Mutations in a minibinder against an archaeal PUA domain-containing protein

The target was a PUA domain-containing protein from Archaea, or possibly one domain of it: MQEPTPKELIRLRAVADYLFDRGVGSRLFPEGVRIIKTRGRIRQVWLGDKILCTIRASDGFIVLNRRGAELLHAALRPPRLRVMVSEEAAPFVATGKTVFAKHVISADPEIRPAEEVLVVDPGDRLLASGRALLSGEEMMAFKTGVAVVVRRGTGGA

The starting design was a minibinder of 93 residues: MSKEERKMILKQILQTIKLMKEYIDDFEDFSTDYLVVVALIENVELTKEELEEILKAYEKELGEYLNSKDPRVRAIVRKLSRTIKKELRKAMQ

The predicted pose of the binder on its target:
Amino acid sequence: MQEPTPKELIRLRAVADYLFDRGVGSRLFPEGVRIIKTRGRIRQVWLGDKILCTIRASDGFIVLNRRGAELLHAALRPPRLRVMVSEEAAPFVATGKTVFAKHVISADPEIRPAEEVLVVDPGDRLLASGRALLSGEEMMAFKTGVAVVVRRGTGGA
Amino acid sequence: MSKEERKMILKQILQTIKLMKEYIDDFEDFSTDYLVVVALIENVELTKEELEEILKAYEKELGEYLNSKDPRVRAIVRKLSRTIKKELRKAMQ
Repeated sequence: MQEPTPKELIRLRAVADYLFDRGVGSRLFPEGVRIIKTRGRIRQVWLGDKILCTIRASDGFIVLNRRGAELLHAALRPPRLRVMVSEEAAPFVATGKTVFAKHVISADPEIRPAEEVLVVDPGDRLLASGRALLSGEEMMAFKTGVAVVVRRGTGGA
Repeated sequence: MSKEERKMILKQILQTIKLMKEYIDDFEDFSTDYLVVVALIENVELTKEELEEILKAYEKELGEYLNSKDPRVRAIVRKLSRTIKKELRKAMQ
């Protein structure tokens, strides 16, 4: 595990700004983050003893771990990148279960498929993060199908 | 289930199979997408025709990985084949 060069840190932050929202990069990747490389490419970003995210090999996208999702959630105002599920679905989503469209009560309409999103309960409490399979508008319109492929639930941890 | 809902489910299955190939080197995404495909196939009563289309997509996108040198990828690809064929057999009864 090593410190990023200044150029590497700028690039990480620029990717986060592009993927999530302007100004998020410094919030997600503050000074003091450490990196792990595989074959010369950044694959993991850490803050202290907690992994923030992995960097996907196929396309370089940021895949959030729990701590990274918490930082992103704090950095973004509702409804940005939120998929809100019913109170009934919340416990299951928190364990890492897939979010089906029928569970979604509202979603950020700007969400596009393939984006990393934050799954929240009606009180905006973070339940999970994952990859959108539907747009935000589709999530609210459809009664079936997968809305979010969840990778990281927050429950029990 | 409406005709539009069935069409959307099929589209998600086919698209997710394509993503499994794209993510062949990102095992976490690959394996999670496998679970999504299985969940959709097993929990939706798909027609024979829909399952045949899924099998064709599987063969096109993932068939080359049946003998992958990565045993984790190989196991998943073989399990998905068995799931699709099992459901197809059920739909033909």

All structures, and every judgement of whether a mutation strengthened, weakened or preserved binding, were computed rather than measured.

The model suggested that D29Q left affinity for the target far lower than before. In the starting design, Asp29 on the binder's second helix formed salt bridges with the target's Arg56, Arg131 and Arg151. Glutamine can accept hydrogen bonds but has no negative charge to offer these arginines. That was the likely cause, although the mutant could not be placed reliably on the target. The starting design remained the current lead.

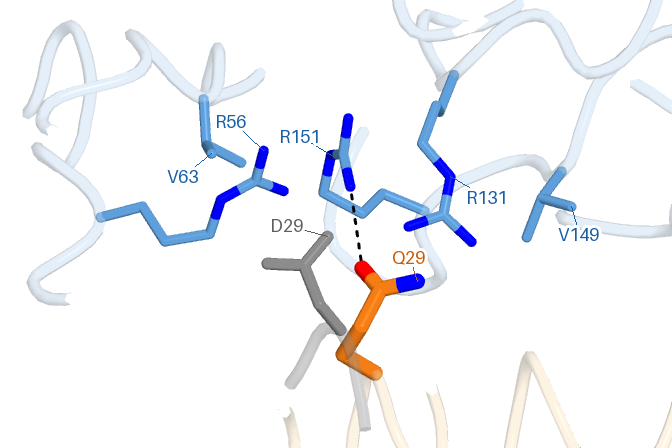
D29Q near target Arg56, Arg131 and Arg151, with the old side chain in gray, the new one in orange and target residues in blue. Only one of the repeated predictions is pictured each time, with dashes for its possible hydrogen bonds; the text counts only contacts that most of the models share.

The Q15M/Y23D mutant was predicted to gain affinity. Both positions lay on the binder's first helix. Gln15 had made no lasting contact, whereas Met15 rested against the target's Pro113 and Leu133. Tyr23 had leaned on target Arg56 and Arg131, and Asp23 instead formed a salt bridge with Arg151. The added hydrophobic contact, the charge pairing or both could have helped, and the two mutations were carried forward together.

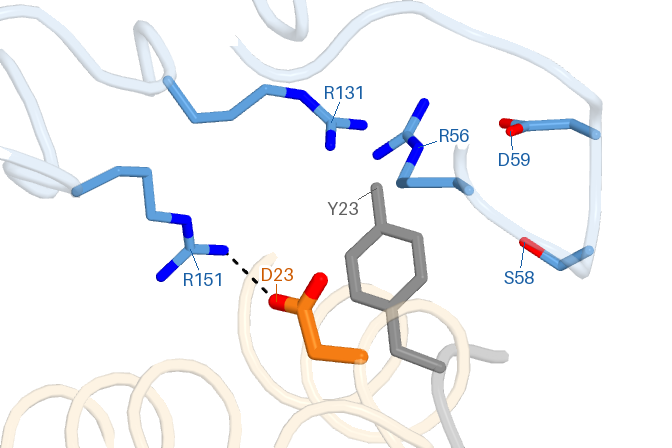
Y23D beside target Arg56, Arg131 and Arg151.

The V36D mutant's predicted affinity decreased sharply. Val36, on the binder's second helix, had sat against the target's Val149, and with aspartate there no dependable bound arrangement emerged. Pressing a carboxylate against a nonpolar side chain probably cost it water without supplying a partner for the charge. Valine was retained.

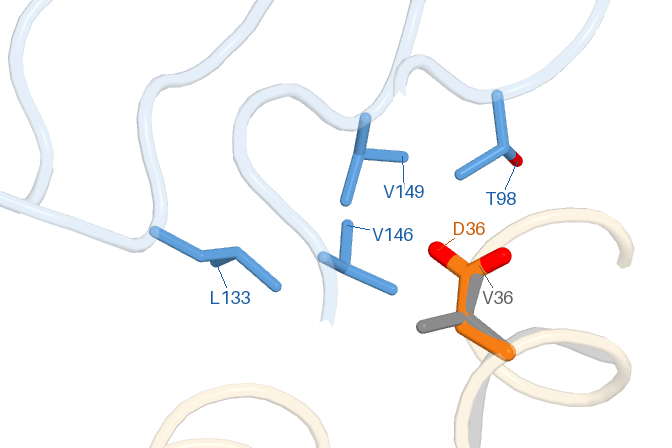
V36D laid onto the earlier design's pose, with target Thr98, Leu133, Val146 and Val149.

L35S in the binder was expected to raise affinity. Neither leucine nor serine at this second-helix position made persistent contact with the target, and the only change elsewhere was the loss of the salt bridge between binder Asp29 and target Arg151. The contacts therefore did not explain the gain. Ser35 became part of the current lead.

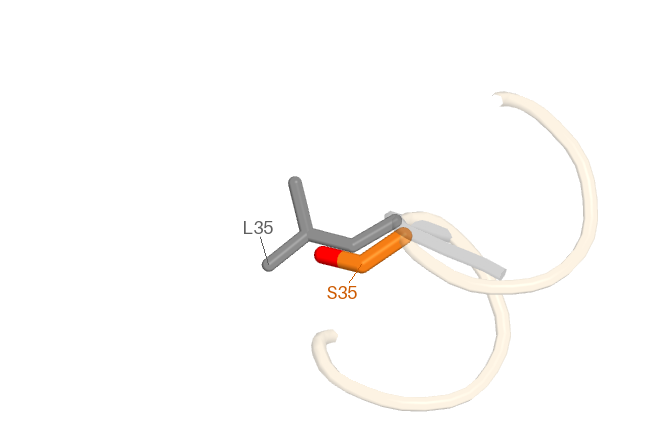
L35S on the binder, with no target residue close enough to be drawn.

With T16L in place, modelled binding rose. Thr16 on the first helix had only grazed the target's Leu133, while the longer, nonpolar leucine settled against it, which plausibly improved the hydrophobic fit. Binder Met8 also gained contact with target Gly145, and Asp26, in the loop after the first helix, met target Arg56 and hydrogen-bonded to the backbone of Ala57. The mutation was kept.

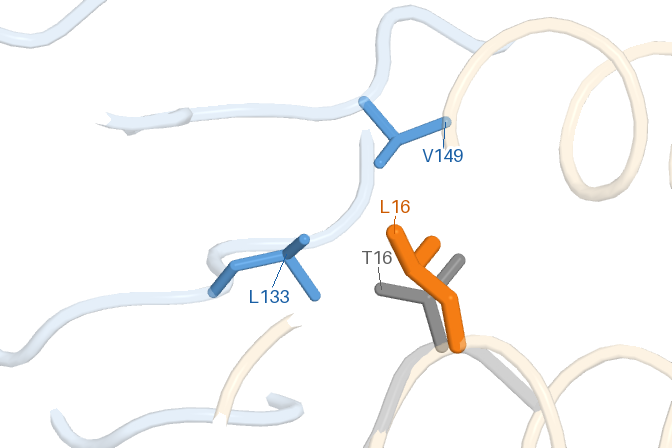
T16L beside target Leu133 and Val149.

For the L16P/D25H mutant, computed affinity decreased greatly relative to the current lead, and no trustworthy complex was obtained. Binder Leu16 had lain against target Leu133, whereas Asp25 in the binder's loop had only brushed target Arg43 and Ala57. Proline lacks the backbone hydrogen that a helix uses for bonding, so damage to the first helix was a reasonable suspicion, but its effect could not be separated from that of His25. Both were discarded.

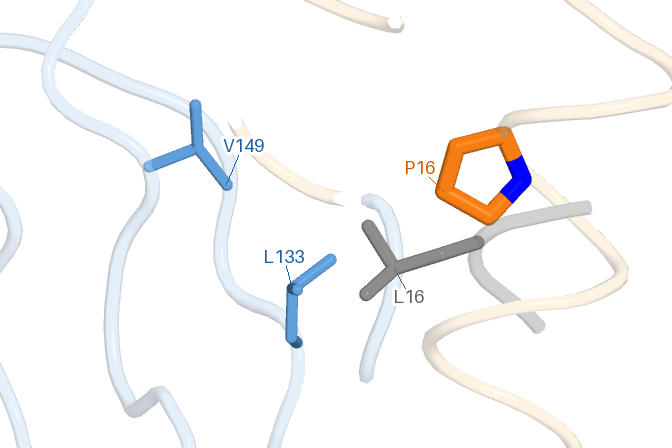
L16P beside target Leu133 and Val149.

The model suggested that D29S left affinity much lower. In the current lead, Asp29 formed a salt bridge with the target's Arg152 and lay against Arg151, to which it also made a backbone hydrogen bond. Serine still touched and hydrogen-bonded to Arg151, and binder Glu28 took up the bridge to Arg152. However, binder Asp26 lost target Arg43 and Arg56, and Glu22 lost its backbone hydrogen bond to target Ser58. Together with D29Q, this implied that polarity could not replace charge here, and Asp29 stayed.

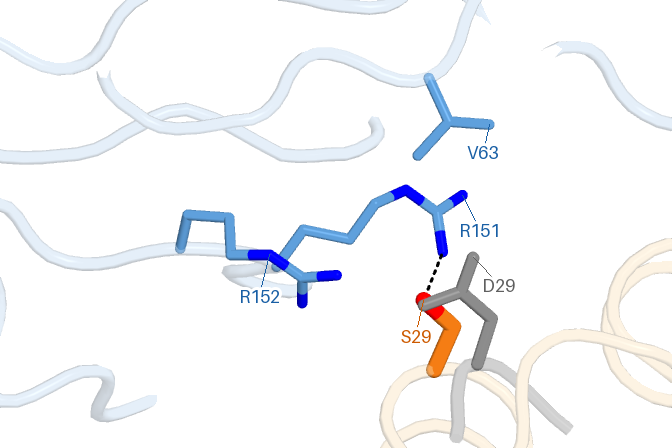
D29S with target Val63, Arg151 and Arg152.

The M1H/D23Q mutant was predicted to lose a great deal of affinity. Met1, at the binder's N terminus, had been in marginal contact with target Thr144, and histidine found no steady partner. Asp23 had by then formed salt bridges with target Arg56 and Arg151, while Gln23 offered only hydrogen bonds to these and Arg131. Neighbouring Glu22 also lost its bridges to Arg56 and Arg131. The missing charge seemed the likelier cause, though neither mutation was tested alone, and neither was kept.

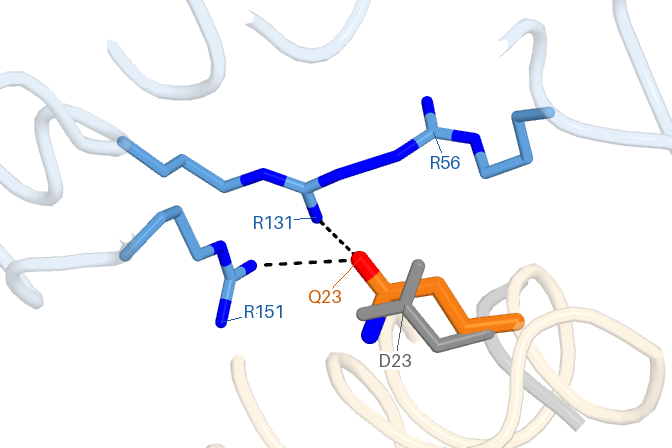
D23Q among target Arg56, Arg131 and Arg151.

The D23Y mutant's computed affinity decreased. Restoring the original tyrosine exchanged salt bridges with the target's Arg56 and Arg151 for hydrogen bonds to Arg56 and Arg131 and packing against Arg56, Val63 and Arg151. Binder Val36 also lost touch with target Val146. This single reversal showed that Asp23 had value of its own, presumably because charge suited the arginines better than a broad neutral contact did. Aspartate was retained.

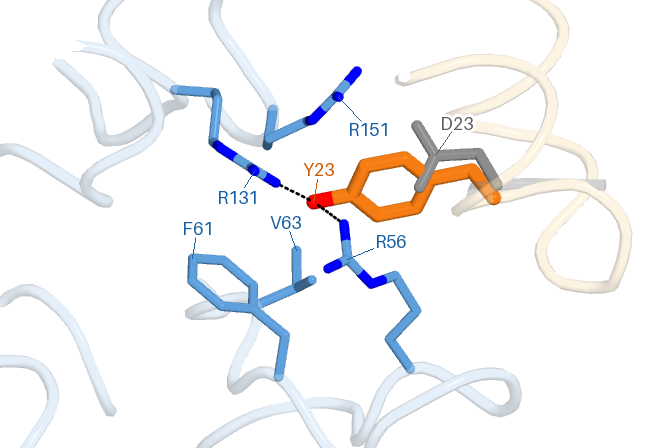
D23Y with target Arg56, Val63, Arg131 and Arg151.

E4D/D33N in the binder was expected to lower affinity substantially. Shortening Glu4 on the first helix removed a faint contact with target Phe142. On the second helix, Asp33 had formed a salt bridge with target Arg151, whereas the similarly shaped but neutral asparagine merely skimmed Val149. Binder Asp23 lost its own bridge to Arg151, and Asp26 came away from target Arg56 and Ala57. A weakened charge network was a plausible reading, although E4D may have contributed. The pair was dropped.

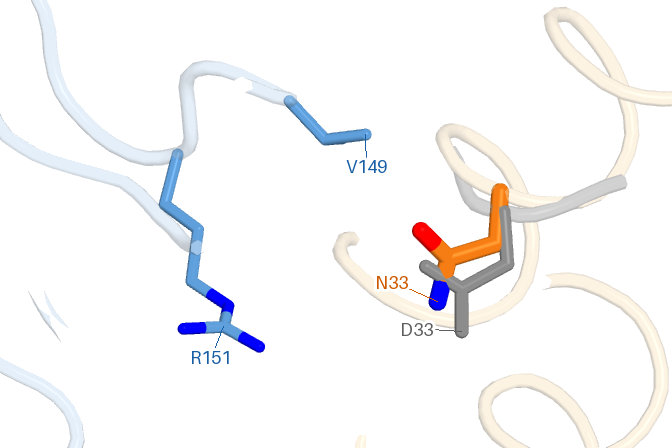
D33N beside target Val149 and Arg151.

With L19W in place, predicted binding rose. Leu19 on the first helix had rested only on the target's Arg131, while tryptophan spread across Ala114, Arg131, Ala132, Leu133 and Val149. Its broad ring appeared to suit this strand surface, where the arginines met nonpolar residues. Binder Gln12 also gained contact with target Leu133, although Glu22 gave up its packing and salt bridge with target Arg56. This mutant became the current lead.

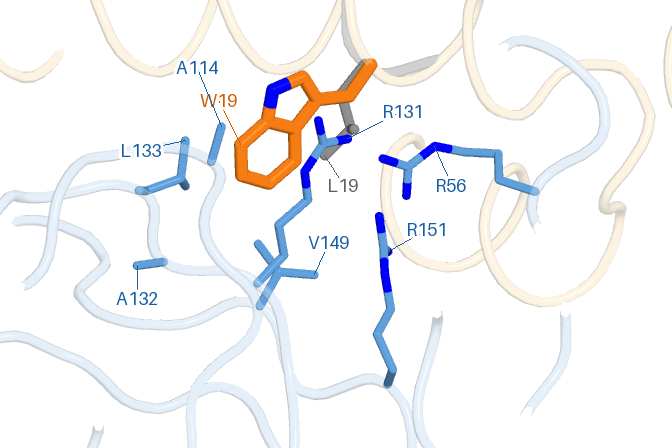
L19W with target Ala114, Arg131, Ala132, Leu133 and Val149.

With D33I on the binder, modelled affinity decreased relative to the current lead. Isoleucine gave up the salt bridge to target Arg151 and scarcely reached Val149, so there was apparently little hydrophobic contact to repay the lost charge. Binder Glu5 and Ile9 gained interactions with target Thr144, but Met15, Trp19 and Asp26 lost contact with target Pro113, Ala132 and Arg56, respectively. Asp33 stayed.

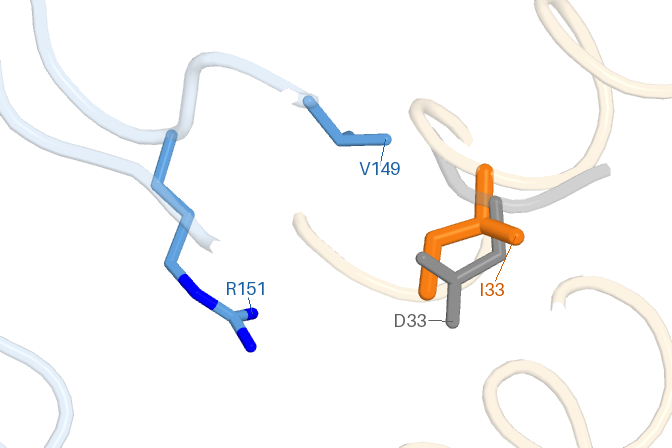
D33I beside target Val149 and Arg151.

The model suggested that Q12W left affinity far lower than before. Gln12 on the first helix had fitted against the target's Leu133 and Val146 and hydrogen-bonded to the Val146 backbone. Tryptophan touched Leu133, Leu134, Phe142, Thr144 and Gly145 but lost that bond, and binder Met8 lost its contacts with Leu134 and Thr144. The large ring seemed to sacrifice a specific polar interaction while taking over surface that a neighbour already covered. It was not adopted.

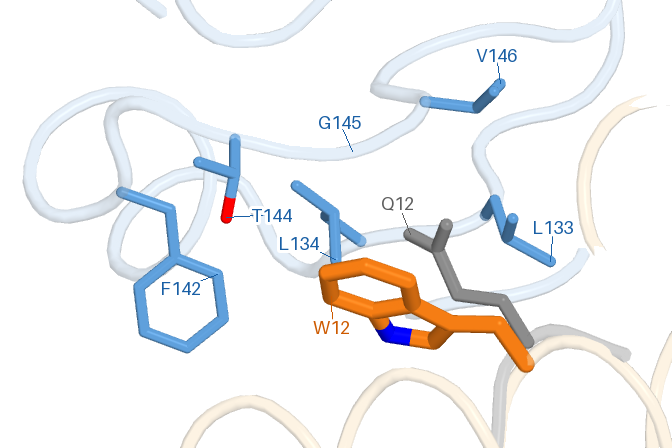
Q12W with target Leu133, Leu134, Phe142, Thr144, Gly145 and Val146.

The I9M mutant was predicted to keep about the affinity of the current lead. Ile9 on the first helix had just reached the target's Gly145. Methionine made fuller contact there, while binder Met8 lost target Thr144. These small changes may have cancelled, or may simply have mattered little, and Ile9 was left in place.

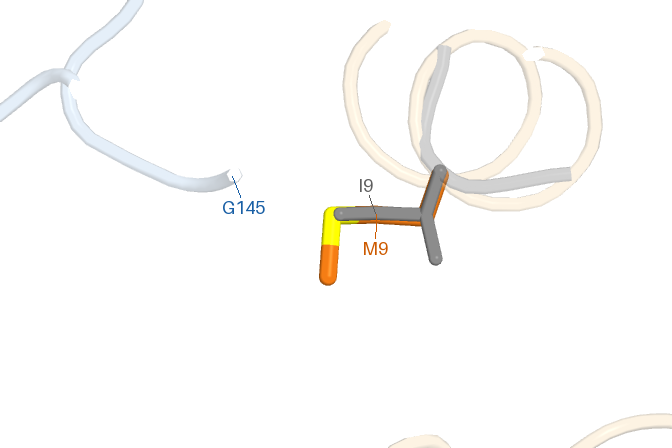
I9M beside target Gly145.

The E22R/D29N mutant's predicted affinity decreased. Glu22 on the first helix had formed a salt bridge with target Arg131, despite lying near the like-charged Asp59. Arg22 kept the backbone hydrogen bond to target Ser58 but lost the bridge and brought positive charge close to Arg56. Binder Asn29 preserved the contacts with target Arg151 but not the bridge to Arg152, and binder Asp26 lost its hold on target Arg43, Arg56 and Ala57. Each mutation removed an acid facing a basic surface, so either could have been responsible. Neither was kept.

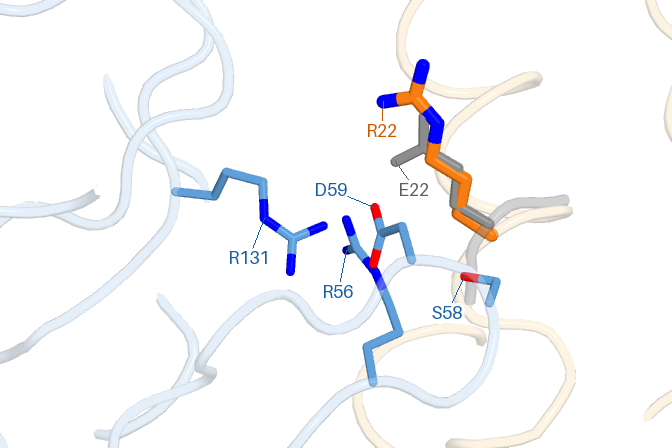
E22R with target Arg56, Ser58, Asp59 and Arg131.

E5A/M8F in the binder was expected to leave affinity essentially intact. Early in the first helix, Glu5 had lain against the target's Phe142 and Thr144, and alanine kept only a light touch on Thr144. Phe8 covered target Leu134, Phe142 and Thr144 as methionine had, but missed Gly145. Binder Ile9 and Gln12 picked up Thr144 and Gly145, respectively, while Met15 lost target Pro113. This end of the interface seemed able to redistribute its contacts, and the current lead was unchanged.

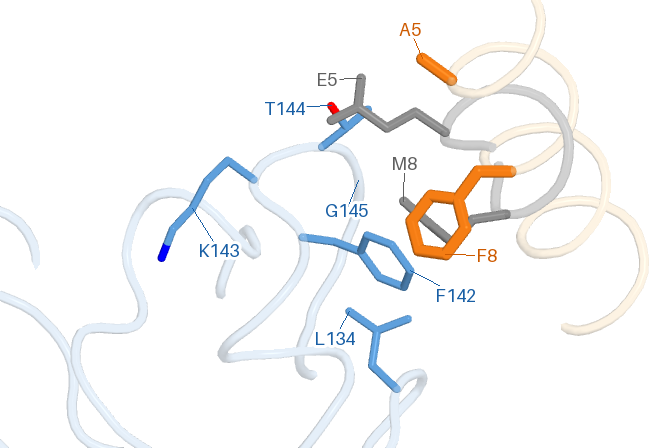
E5A/M8F with target Leu134, Phe142, Thr144 and Gly145.

With V36F in place, computed binding fell. Phenylalanine lay against the target's Thr98 instead of Val149, binder Leu40 lost target Val146, and Asp26 lost target Arg56 and Ala57. A new hydrogen bond from binder Glu5 to target Thr144 evidently did not compensate. The ring was probably too bulky for the space that valine occupied, and Val36 was retained.

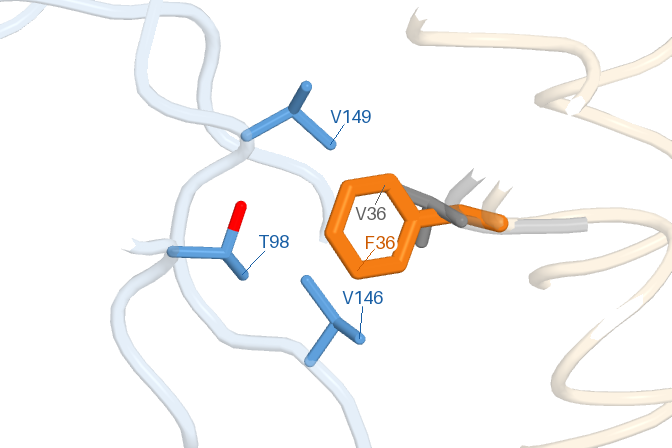
V36F with target Thr98, Val146 and Val149.

The best design overall carried Q15M/T16L/L19W/Y23D/L35S, had a confidently modelled interface and was predicted to bind far better than the starting design: MSKEERKMILKQILMLIKWMKEDIDDFEDFSTDYSVVVALIENVELTKEELEEILKAYEKELGEYLNSKDPRVRAIVRKLSRTIKKELRKAMQ

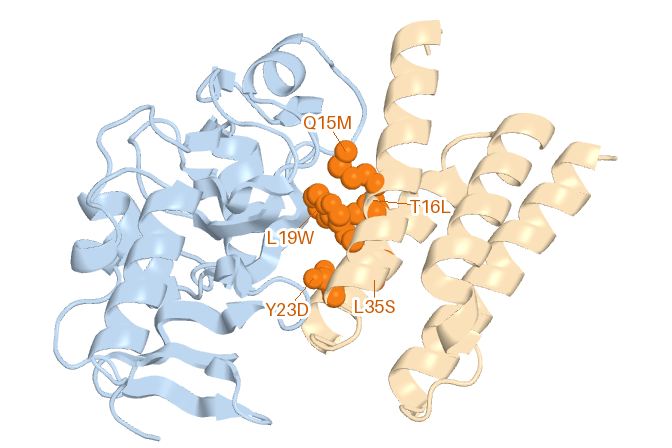
The whole final complex, with the target in pale blue, the binder in pale orange and the side chains that differ from the start as orange spheres.

The predictions favored a binder that presented acidic side chains to the target's arginines. In the final design, binder Asp23 and Asp33 paired with target Arg151, Asp29 with Arg152, Glu22 with Arg131 and Asp26 with Arg43. Single mutations supported aspartate at positions 23, 29 and 33. The case for Glu22 rested on its contacts and a double mutant, and that for Asp26 on contacts alone. Every mutant that removed the acid at 23, 29 or 33 had weaker predicted binding, even when hydrogen bonds survived.

Beside that charged region, the predictions favored nonpolar side chains sized to the surface around target Leu133 and Val149: leucine at binder position 16, tryptophan at 19 and the compact valine at 36. Binder Met15 and Leu40 extended this contact, though neither was tested alone. Position 12 did better with glutamine, which bonded to the backbone of target Val146, than with tryptophan. Positions 5, 8 and 9 tolerated the mutations tried without benefiting, and serine was preferred to leucine at 35 for no evident reason.

The changes to avoid, on these predictions, were neutral or positive replacements for the acids facing the arginines, an acid or a large ring at 36, a large ring at 12 and probably proline within the first helix. Touching more of the target was not enough, since the larger side chains at 12 and 23 did so while giving up a backbone hydrogen bond or salt bridges, and both lowered modelled affinity.